# Side-chain edits in a nanobody directed at a bacterial metallo-hydrolase

A surface that mixes hydrophobic side chains with glutamines and charged residues poses a chemical problem: a binder must cover the nonpolar atoms without taking water from polar groups that then find no partner. The site considered here, on a bacterial MBL fold metallo-hydrolase, is such a surface, formed by helices and adjoining loops. All structures and outcomes below are computed from models of the interface rather than measured.

Target sequence: MRFSVLGSGSGGNVSYVETRETRILVDAGLSCREIERRLGLLELEPTDVDGIVVTHEHIDHVRGVGVFARRYQVPVLINRATFSRCSGSIGNIPTPVFFNTGETLTFKDVEIHFISKCHDAADPVALTLSCDGYKLGLVTDLGRPTSLILDSIQGCDALVLEFNHDTEMLELGPYPLELKRRIRGPDGHLSNEQAAQILEMVAHEHLELIVLAHLSEVNNREQLAYREAKRIVEKACPRGPSIIVSTQNDPIPLVHIGAKAEGVSR

Starting nanobody (VHH): QLQLVESGGGLVQAGGSMRLSCAASGFILDGLSGWHRQAPGKQRELVAKILDDFSKYDDSVKGRFTISRDNTKNTVYLQMNSLKVEDTAVYYCAAWLSDSRDGDYYWGQGTQVTVSS

Here is the predicted structure of the unmutated complex.
């Protein structure tokens, strides 16, 4: 299993996941042209993408969904509530594939499990992708850790986790009070401290990689998010996973999940 | 002042039950909380932890111990059943302080649990 975060932040979110038989985008929150450009930076072909999975209707997750799906004639995996909220803005979708939150959908060789999450949207989901015994969790745009999320991401080999803001920077920062309250609220975004508590609950000795995602350009610093994650991982996982900070403007390197364990099959 | 006060420890016979309580004052128990223990001559070890309603246990206590939280009393509990002599230790309450920049635990002073055969 290989994956990348092509972009993460308020300006647009797109992740790419690849298995032996399957190549999918998780969200398409950038323009189709920008997604094509970033795939090209990783030497990936947009024509090889098999589908798009949509987590929720916010523009920074759906901006390019319609254009990309029509241009490359790929299915869009989306729940009905999310589709109702964004169908007007994304336009006609050649092949909508409706899923129910809480179920597992098999898409070619990938099992996709959709997990209800606390976020200000119609029916927002986090998800896990499983193939050949390897598991990737994508948990972003989350206002509060829940037992459902924590249970679902146990045993992940790699985790993409939101580290949106430093609590002090948000509190003292330039945002209007109402926006600060929305971000801090149960349907907003995880603080670095809340994300660290999630890592404390789900990190294990075989965790290979953590990607820190959706960092606020205003209310966070990469080094603050990295330090929080590293500190928890070093306490909880003696081996320590790799930690990568994703950004708005550049894809992370294409990462191979399972490289450390593939030589030991006995 | 920020305080965690453990109570409910003491002497119990093997096979017995005991409930530990940890009351917080000066802050709200709304984050990651847990119980740790330290037996004589041993390192402090995790017993149980809870975040939201999701709990994890050390393998040595699974099925016998239950961690829970009562938000109306700002208190974390450890229900200990089928106690063994090996469970004899000082039990410490721990809570994650949201004010800490480094995400450190705040610790109680501990309560002694002694399991006699």
């Amino acid at each position: 299993m290989r994956f990348s975060v092509l972009g993460s932040g308020s300006g647009g979110n797109v992740s790419y996941v690849e298995t032996r038989e399957t190549r999918i985008l998780v969200d398409a929150g950038l323009s189709c042209r920008e997604i094509e450009r970033r795939l090209g930076l990783l030497e990936l072909e947009p024509t090889d993408v098999d589908g798009i999975v949509v987590t929720h209707e916010h523009i920074d997750h759906v901006r390019g969904v319609g254009v990309f799906a029509r241009r490359y004639q790929v299915p869009v995996l989306i729940n009905r509530a999310t589709f109702s909220r964004c169908s007007g803005s994304i336009g006609n979708i050649p092949t909508p594939v409706f899923f129910n939150t809480g179920e597992t959908l098999t898409f070619k060789d990938v099992e996709i499990h959709f997990i209800s999450k606390c976020h200000d949207a119609a029916d927002p989901v986090a998800l896990t992708l499983s193939c050949d015994g390897y598991k990737l969790g994508l948990v972003t745009d989350l206002g509060r850790p829940t037992s459902l999320i924590l249970d679902s991401i146990q045993g992940c080999d790699a985790l993409v986790l939101e580290f949106n803001h430093d609590t002090e920077m948000l509190e003292l920062g330039p945002y209007p009070l109402e926006l600060k309250r929305r971000i801090r609220g149960p349907d907003g975004h995880l603080s670095n401290e809340q994300a660290a508590q999630i890592l404390e609950m789900v990190a294990h000795e075989h965790l290979e990689l953590i990607v820190l995602a959706h960092l606020s350009e205003v209310n966070n610093r990469e080094q603050l998010a990295y330090r929080e994650a590293k500190r928890i991982v070093e306490k909880a996982c003696p081996r320590g996973p790799s930690i990568i900070v994703s950004t708005q403007n550049d894809p992370i390197p294409l990462v191979h999940i399972g490289a450390k364990a593939e030589g030991v099959s006995r | 002042q920020l305080q965690l006060v453990e109570s409910g420890g003491g002497l119990v016979q093997a096979g017995g039950s005991m409930r530990l309580s940890c009351a917080a004052s000066g802050f709200i128990l709304d984050g990651l909380s847990g119980w740790h223990r330290q037996a004589p001559g041993k390192q402090r070890e995790l017993v149980a932890k809870i975040l939201d309603d999701f709990s994890k246990y050390d393998d040595s206590v699974k099925g016998r111990f239950t961690i829970s939280r009562d938000n109306t009393k700002n208190t974390v509990y450890l229900q200990m059943n089928s106690l063994k002599v090996e469970d004899t230790a000082v039990y410490y309450c721990a809570a994650w302080l949201s004010d800490s920049r480094d995400g450190d635990y705040y610790w109680g002073q501990g309560t002694q649990v002694t399991v006699s055969s």

Numbering is sequential along each chain and follows no antibody scheme. Each mutant is compared with the parent sequence, meaning the best design up to that point.

## L32N and S98L

In the binder's CDR1, L32 lies against target Q197, E200 and M201, while S98 in CDR3 only grazes target E193. For the L32N/S98L mutant, predicted affinity declines.

N32 hydrogen-bonds to target E200 and the Q197 backbone, and L98 meets Q197, but binder D52 loses its contacts with target T146 and S147. The added polar bonds may not repay the loss of leucine and the loosening of CDR2, although neither edit is isolated.

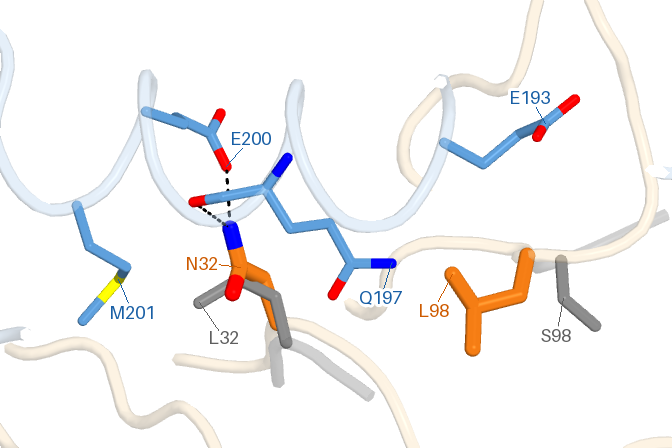
L32N and S98L near target E193, Q197, E200 and M201, with old side chains gray, new ones orange and target residues blue. Here and below, any dashes link polar atoms that lie close in one sampled model; only those that persist from model to model count as bonds in the text.

## L32T and D99S

Threonine replaces the same binder leucine over target Q197, E200 and M201, and serine replaces CDR3 residue D99, which has only a marginal contact with target E193. If these edits are introduced, the prediction is severe impairment of binding.

The nanobody can no longer be placed reliably. Because L32 has much more contact to lose, its replacement is the likelier cause.

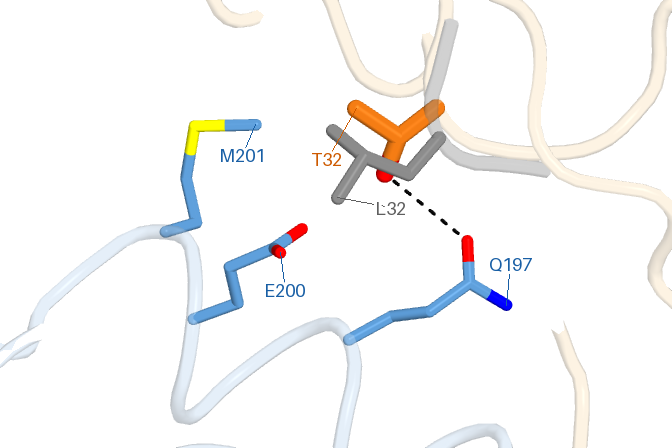
L32T beside target Q197, E200 and M201.

## F54R and G103N

The ring of binder F54, in CDR2, covers target S147, L150, D151, Q154 and M201, whereas G103 in CDR3 scarcely reaches target E228. The F54R/G103N mutant is predicted to lose much of its affinity.

No dependable binding mode emerges. Burying a charge against target L150 and M201 is plausibly costly even with D151 nearby, though losing the glycine could also strain CDR3.

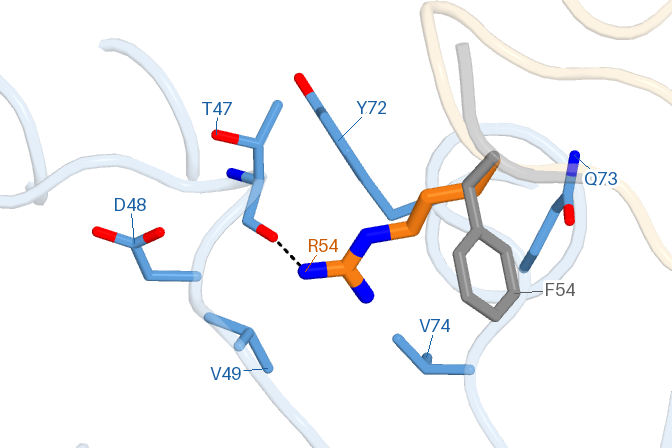
F54R with target T47, D48, V49, Y72, Q73 and V74, the parent binder overlaid on the new pose.

## G31A and L32N

Binder G31 brushes target Q197, next to the contacts of L32 with target Q197, E200 and M201. Given G31A and L32N, modelled binding drops.

A31 remains peripheral. N32 again hydrogen-bonds to target E200, and binder D52 again lets go of target T146 and S147. The recurrence of this pattern with a different companion edit points toward the asparagine.

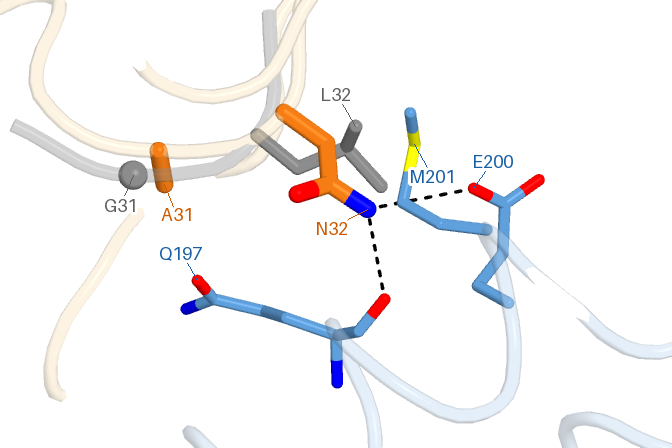
G31A and L32N near target Q197, E200 and M201.

## S98W

The binder's small S98, hardly in contact with target E193, becomes tryptophan. The prediction classes this mutant as affinity-enhancing, and it becomes the parent sequence.

W98 spreads across target R144, P145, L190, Q194, Q197 and I198, and its backbone hydrogen-bonds to Q194. Backbone bonds also form from binder D30 to target R144 and from binder L97 to target Q197, while that from binder D102 to target R231 is lost. The broad indole probably fills space between loop and helix that serine leaves empty.

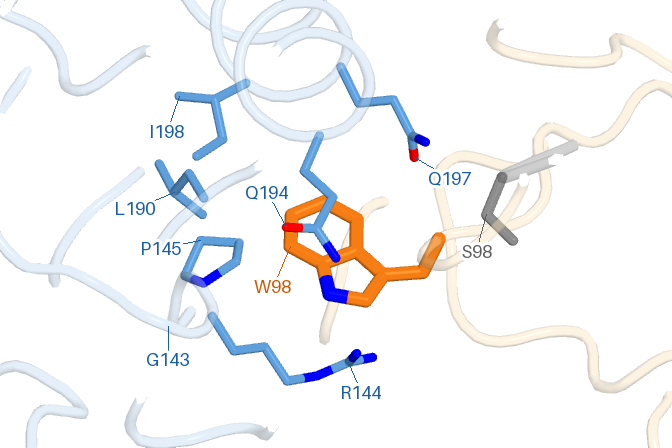
S98W among target G143, R144, P145, L190, Q194, Q197 and I198, the parent binder overlaid on the new pose.

## D52A

In CDR2, binder D52 rests on target T146 and hydrogen-bonds to the S147 backbone. Judged against the parent sequence, the D52A mutant's predicted hold is firmer, and the edit is carried forward.

A52 contacts target P145 as well as T146, and the bond to S147 now runs from backbone to backbone. A methyl group probably lets the loops meet without the cost of desolvating a carboxylate.

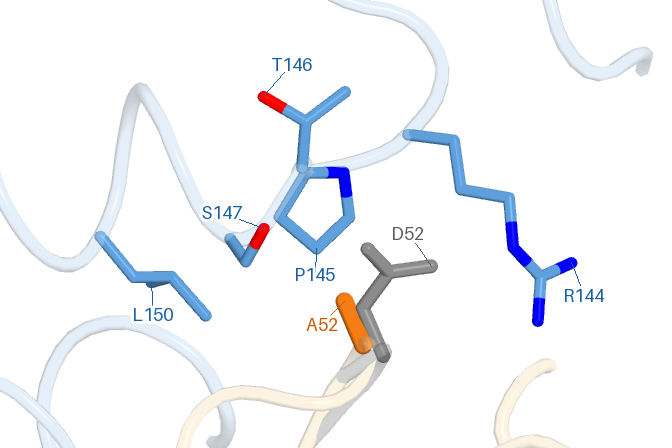
D52A beside target R144, P145, T146, S147 and L150.

## L51N and W98E

Binder L51, in CDR2, sits among target P145, L150, Q197, I198 and M201, and binder W98 covers target R144, P145, L190, Q194 and Q197. For the L51N/W98E mutant, computed affinity declines sharply.

The modelled complex is too uncertain to assign contacts. Both edits put polar groups where hydrophobic side chains meet the target, and either could be responsible.

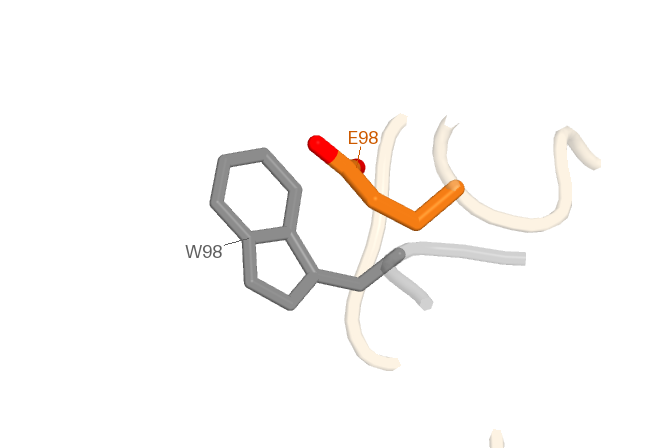
W98E, with the parent binder overlaid on the new pose.

## W96K and L97P

In CDR3, binder W96 leans on target A196, Q197 and I232, and the backbone of binder L97 bonds to Q197. If W96K and L97P are introduced, binding is expected to improve, and both enter the parent sequence.

K96 stays against target Q197 and forms a salt bridge with E200, despite the like charge of target R231 nearby. Binder K49 gives up its own bridge to E200, while binder Y105 gains a hydrogen bond to it. P97 keeps the backbone bond to Q197, now joined by one from binder W98. Charge pairing and a stiffer loop may both help, but their shares cannot be separated.

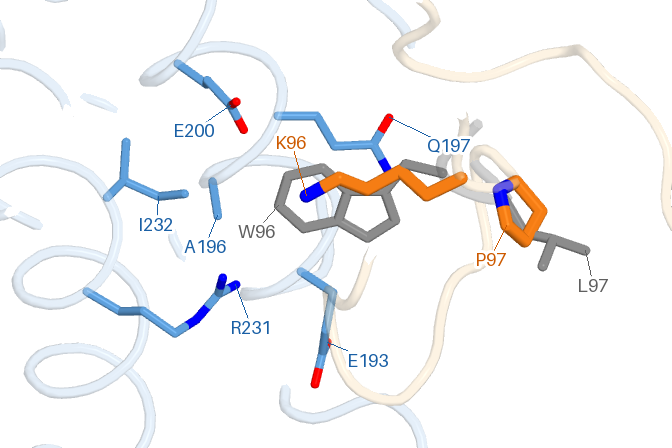
W96K and L97P near target E193, A196, Q197, E200, R231 and I232.

## A52I

Binder A52, which touches target P145 and T146 and shares a backbone bond with S147, is enlarged to isoleucine. The mutant roughly keeps its predicted affinity, and alanine is retained.

I52 contacts only target P145, and the backbones of binder D53 and F54 take over the bonding to S147. Binder L32 and L51 each lose some packing. The loop appears to accommodate the bulk by rearranging, with no net benefit.

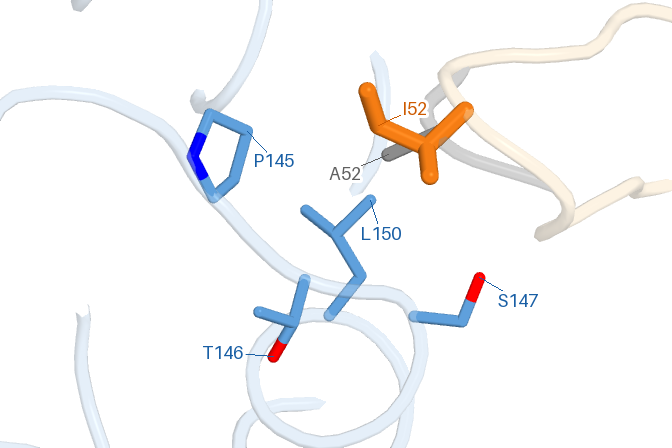
A52I beside target P145, T146, S147 and L150.

## W98L

Leucine replaces binder W98, which now spans target R144, P145, L190, Q194, Q197 and I198. Given this edit, predicted binding drops.

L98 still reaches target R144, P145 and Q194, but loses L190, I198 and Q197, including the backbone bond. This single edit suggests that hydrophobicity is not enough here, and that the reach of the indole matters.

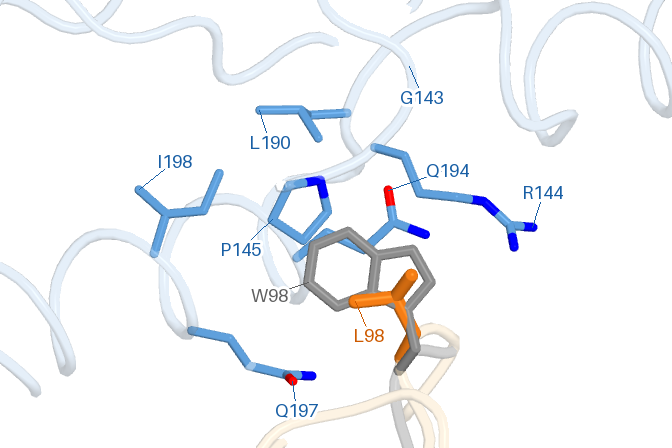
W98L among target G143, R144, P145, L190, Q194, Q197 and I198.

## F54Y and K96R

Binder F54 covers target S147, L150, D151, Q154 and M201, and binder K96 touches target Q197 and pairs with E200. The F54Y/K96R mutant is computed to be about affinity-neutral, so the parent sequence stands.

Y54 preserves the ring's contacts. R96 exchanges the salt bridge for a hydrogen bond to the target E193 backbone and remains near R231. Both conservative edits seem tolerated, although opposing effects could cancel.

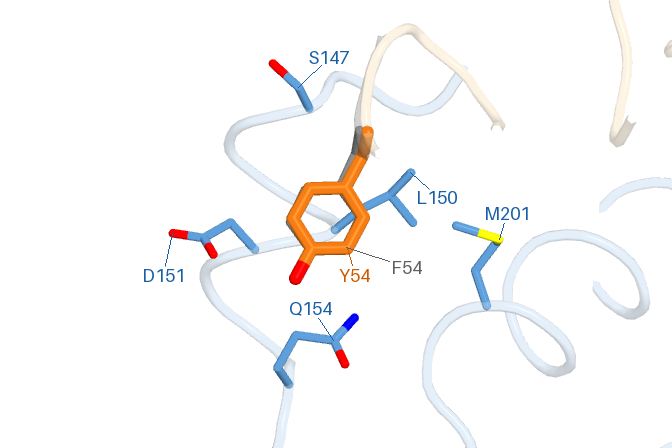
F54Y against target S147, L150, D151, Q154 and M201.

## L51N and F54H

Binder L51 and F54 share target L150 and M201, with the leucine also meeting P145, Q197 and I198, and the ring S147, D151 and Q154. Relative to the parent sequence, the L51N/F54H mutant's modelled hold is far looser.

N51 retains only target M201. H54 keeps the ring's contacts and adds hydrogen bonds to target D151 and Q154. Lost packing at position 51 is therefore the more evident explanation, though the more polar ring may contribute.

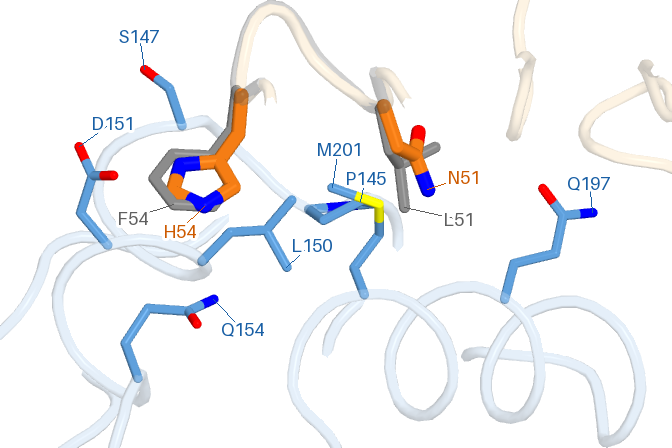
L51N and F54H near target P145, S147, L150, D151, Q154, Q197 and M201.

## R101A

In the parent sequence, CDR3 residue R101 forms a salt bridge with target E171. For the R101A mutant, predicted affinity holds about steady, and the edit is not kept.

A101 merely skims target T167 and E193. The lost bridge probably contributes little, as is common when water competes for an exposed ion pair.

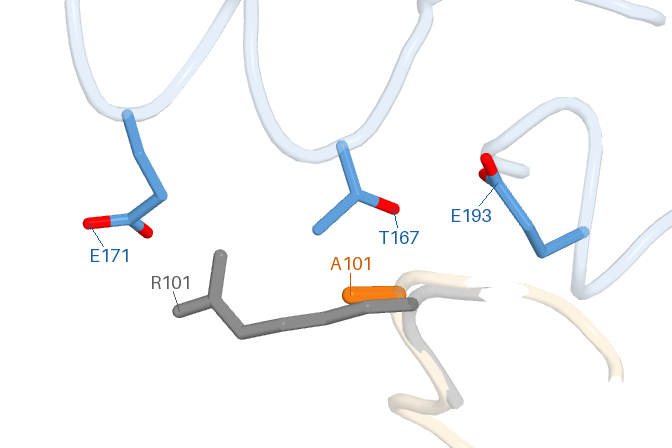
R101A near target T167, E171 and E193.

## L32V

Valine shortens binder L32, which lies on target Q197, E200 and M201. If this edit is introduced, essentially no change in binding is predicted, and leucine stays.

V32 loses target E200 but retains the packing with Q197 and M201 and the backbone bond to Q197. Set beside the mutants carrying asparagine or the similarly shaped threonine, this suggests that nonpolar character matters more than length.

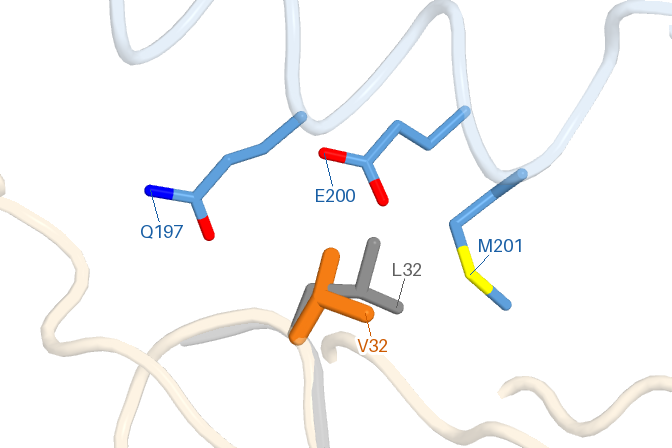
L32V beside target Q197, E200 and M201.

## L51K and W98T

Binder L51 and W98 both contact target P145, Q197 and I198, the former extending toward M201 and the latter toward L190. The L51K/W98T mutant suffers a large loss of predicted affinity.

Its position on the target is uncertain. A charge amid hydrophobic residues and the removal of the indole could each undermine the interface.

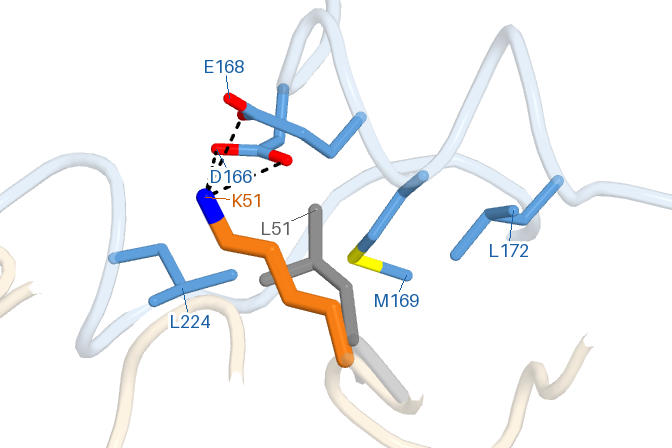
L51K with target D166, E168, M169, L172 and L224, the parent binder overlaid on the new pose.

## F54M and D102Q

Binder F54 rests on target S147, L150, D151, Q154 and M201, while D102 in CDR3 now only grazes target R231. Given F54M and D102Q, computed binding drops.

M54 loses target S147, and Q102 has no consistent partner. Binder G103 gains a backbone bond to R231, but binder L32 leaves M201 and binder W98 loses its bond to target Q197. A flexible methionine may support the interface less well than a ring, though D102Q cannot be excluded.

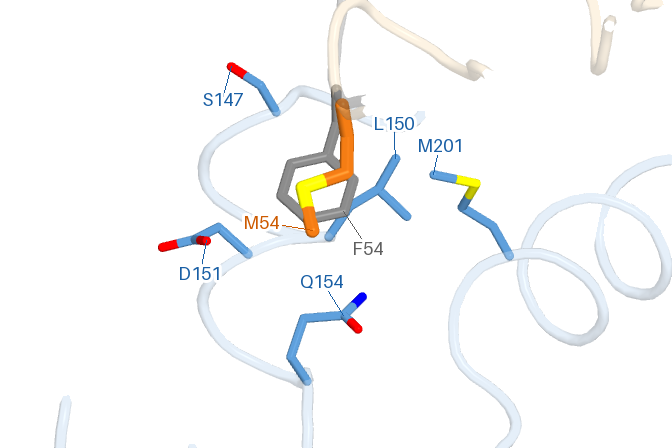
F54M near target S147, L150, D151, Q154 and M201.

## I50P

Binder I50, in CDR2, makes only glancing contact with target M201. The I50P mutant is predicted to be strongly affinity-reducing.

No reliable complex results, which so slight a contact cannot explain. Proline removes a backbone NH and restricts the chain, so it may distort the strand that positions binder K49 and L51.

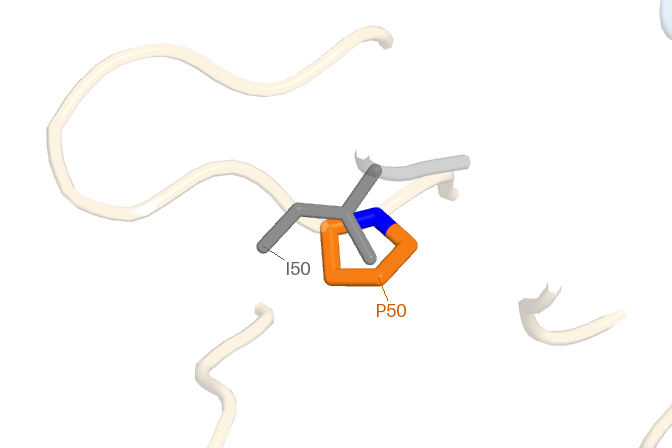
I50P, with the parent binder overlaid on the new pose.

## The final design

The best design of the series carries D52A, W96K, L97P and S98W. It is predicted to bind far better than the starting nanobody, and its interface is modelled with confidence.

Final sequence: QLQLVESGGGLVQAGGSMRLSCAASGFILDGLSGWHRQAPGKQRELVAKILADFSKYDDSVKGRFTISRDNTKNTVYLQMNSLKVEDTAVYYCAAKPWDSRDGDYYWGQGTQVTVSS

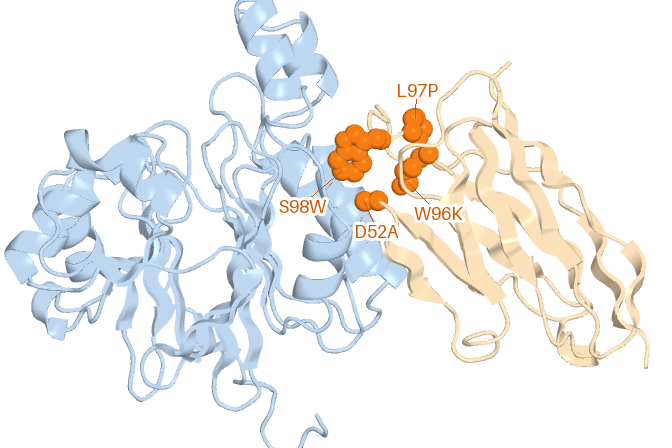
The whole final complex, with the target pale blue, the binder pale orange and side chains that differ from the start as orange spheres.

## What the target asks of a binder

The predictions favor hydrophobic cover over target P145, L150, L190, I198 and M201. The clearest case is tryptophan at binder position 98, which outperforms both serine and leucine. Paired edits also support leucine at 51 and phenylalanine or tyrosine at 54. Leucine or valine suits position 32, and alanine suffices at 52, where isoleucine adds nothing.

Around this core, the favored design satisfies the target's polar groups through backbone hydrogen bonds to S147 and Q197, and a bond from binder K56 to target Q154. Binder K96, paired with target E200, is favored together with P97, whereas the salt bridge from binder R101 appears dispensable.

The predictions disfavor aspartate at binder position 52 and proline at 50. They also disfavor the mutants that carry polar or charged side chains at 32, 51 or 98, or arginine at 54. At this site, added hydrogen bonds do not appear to compensate for lost hydrophobic packing.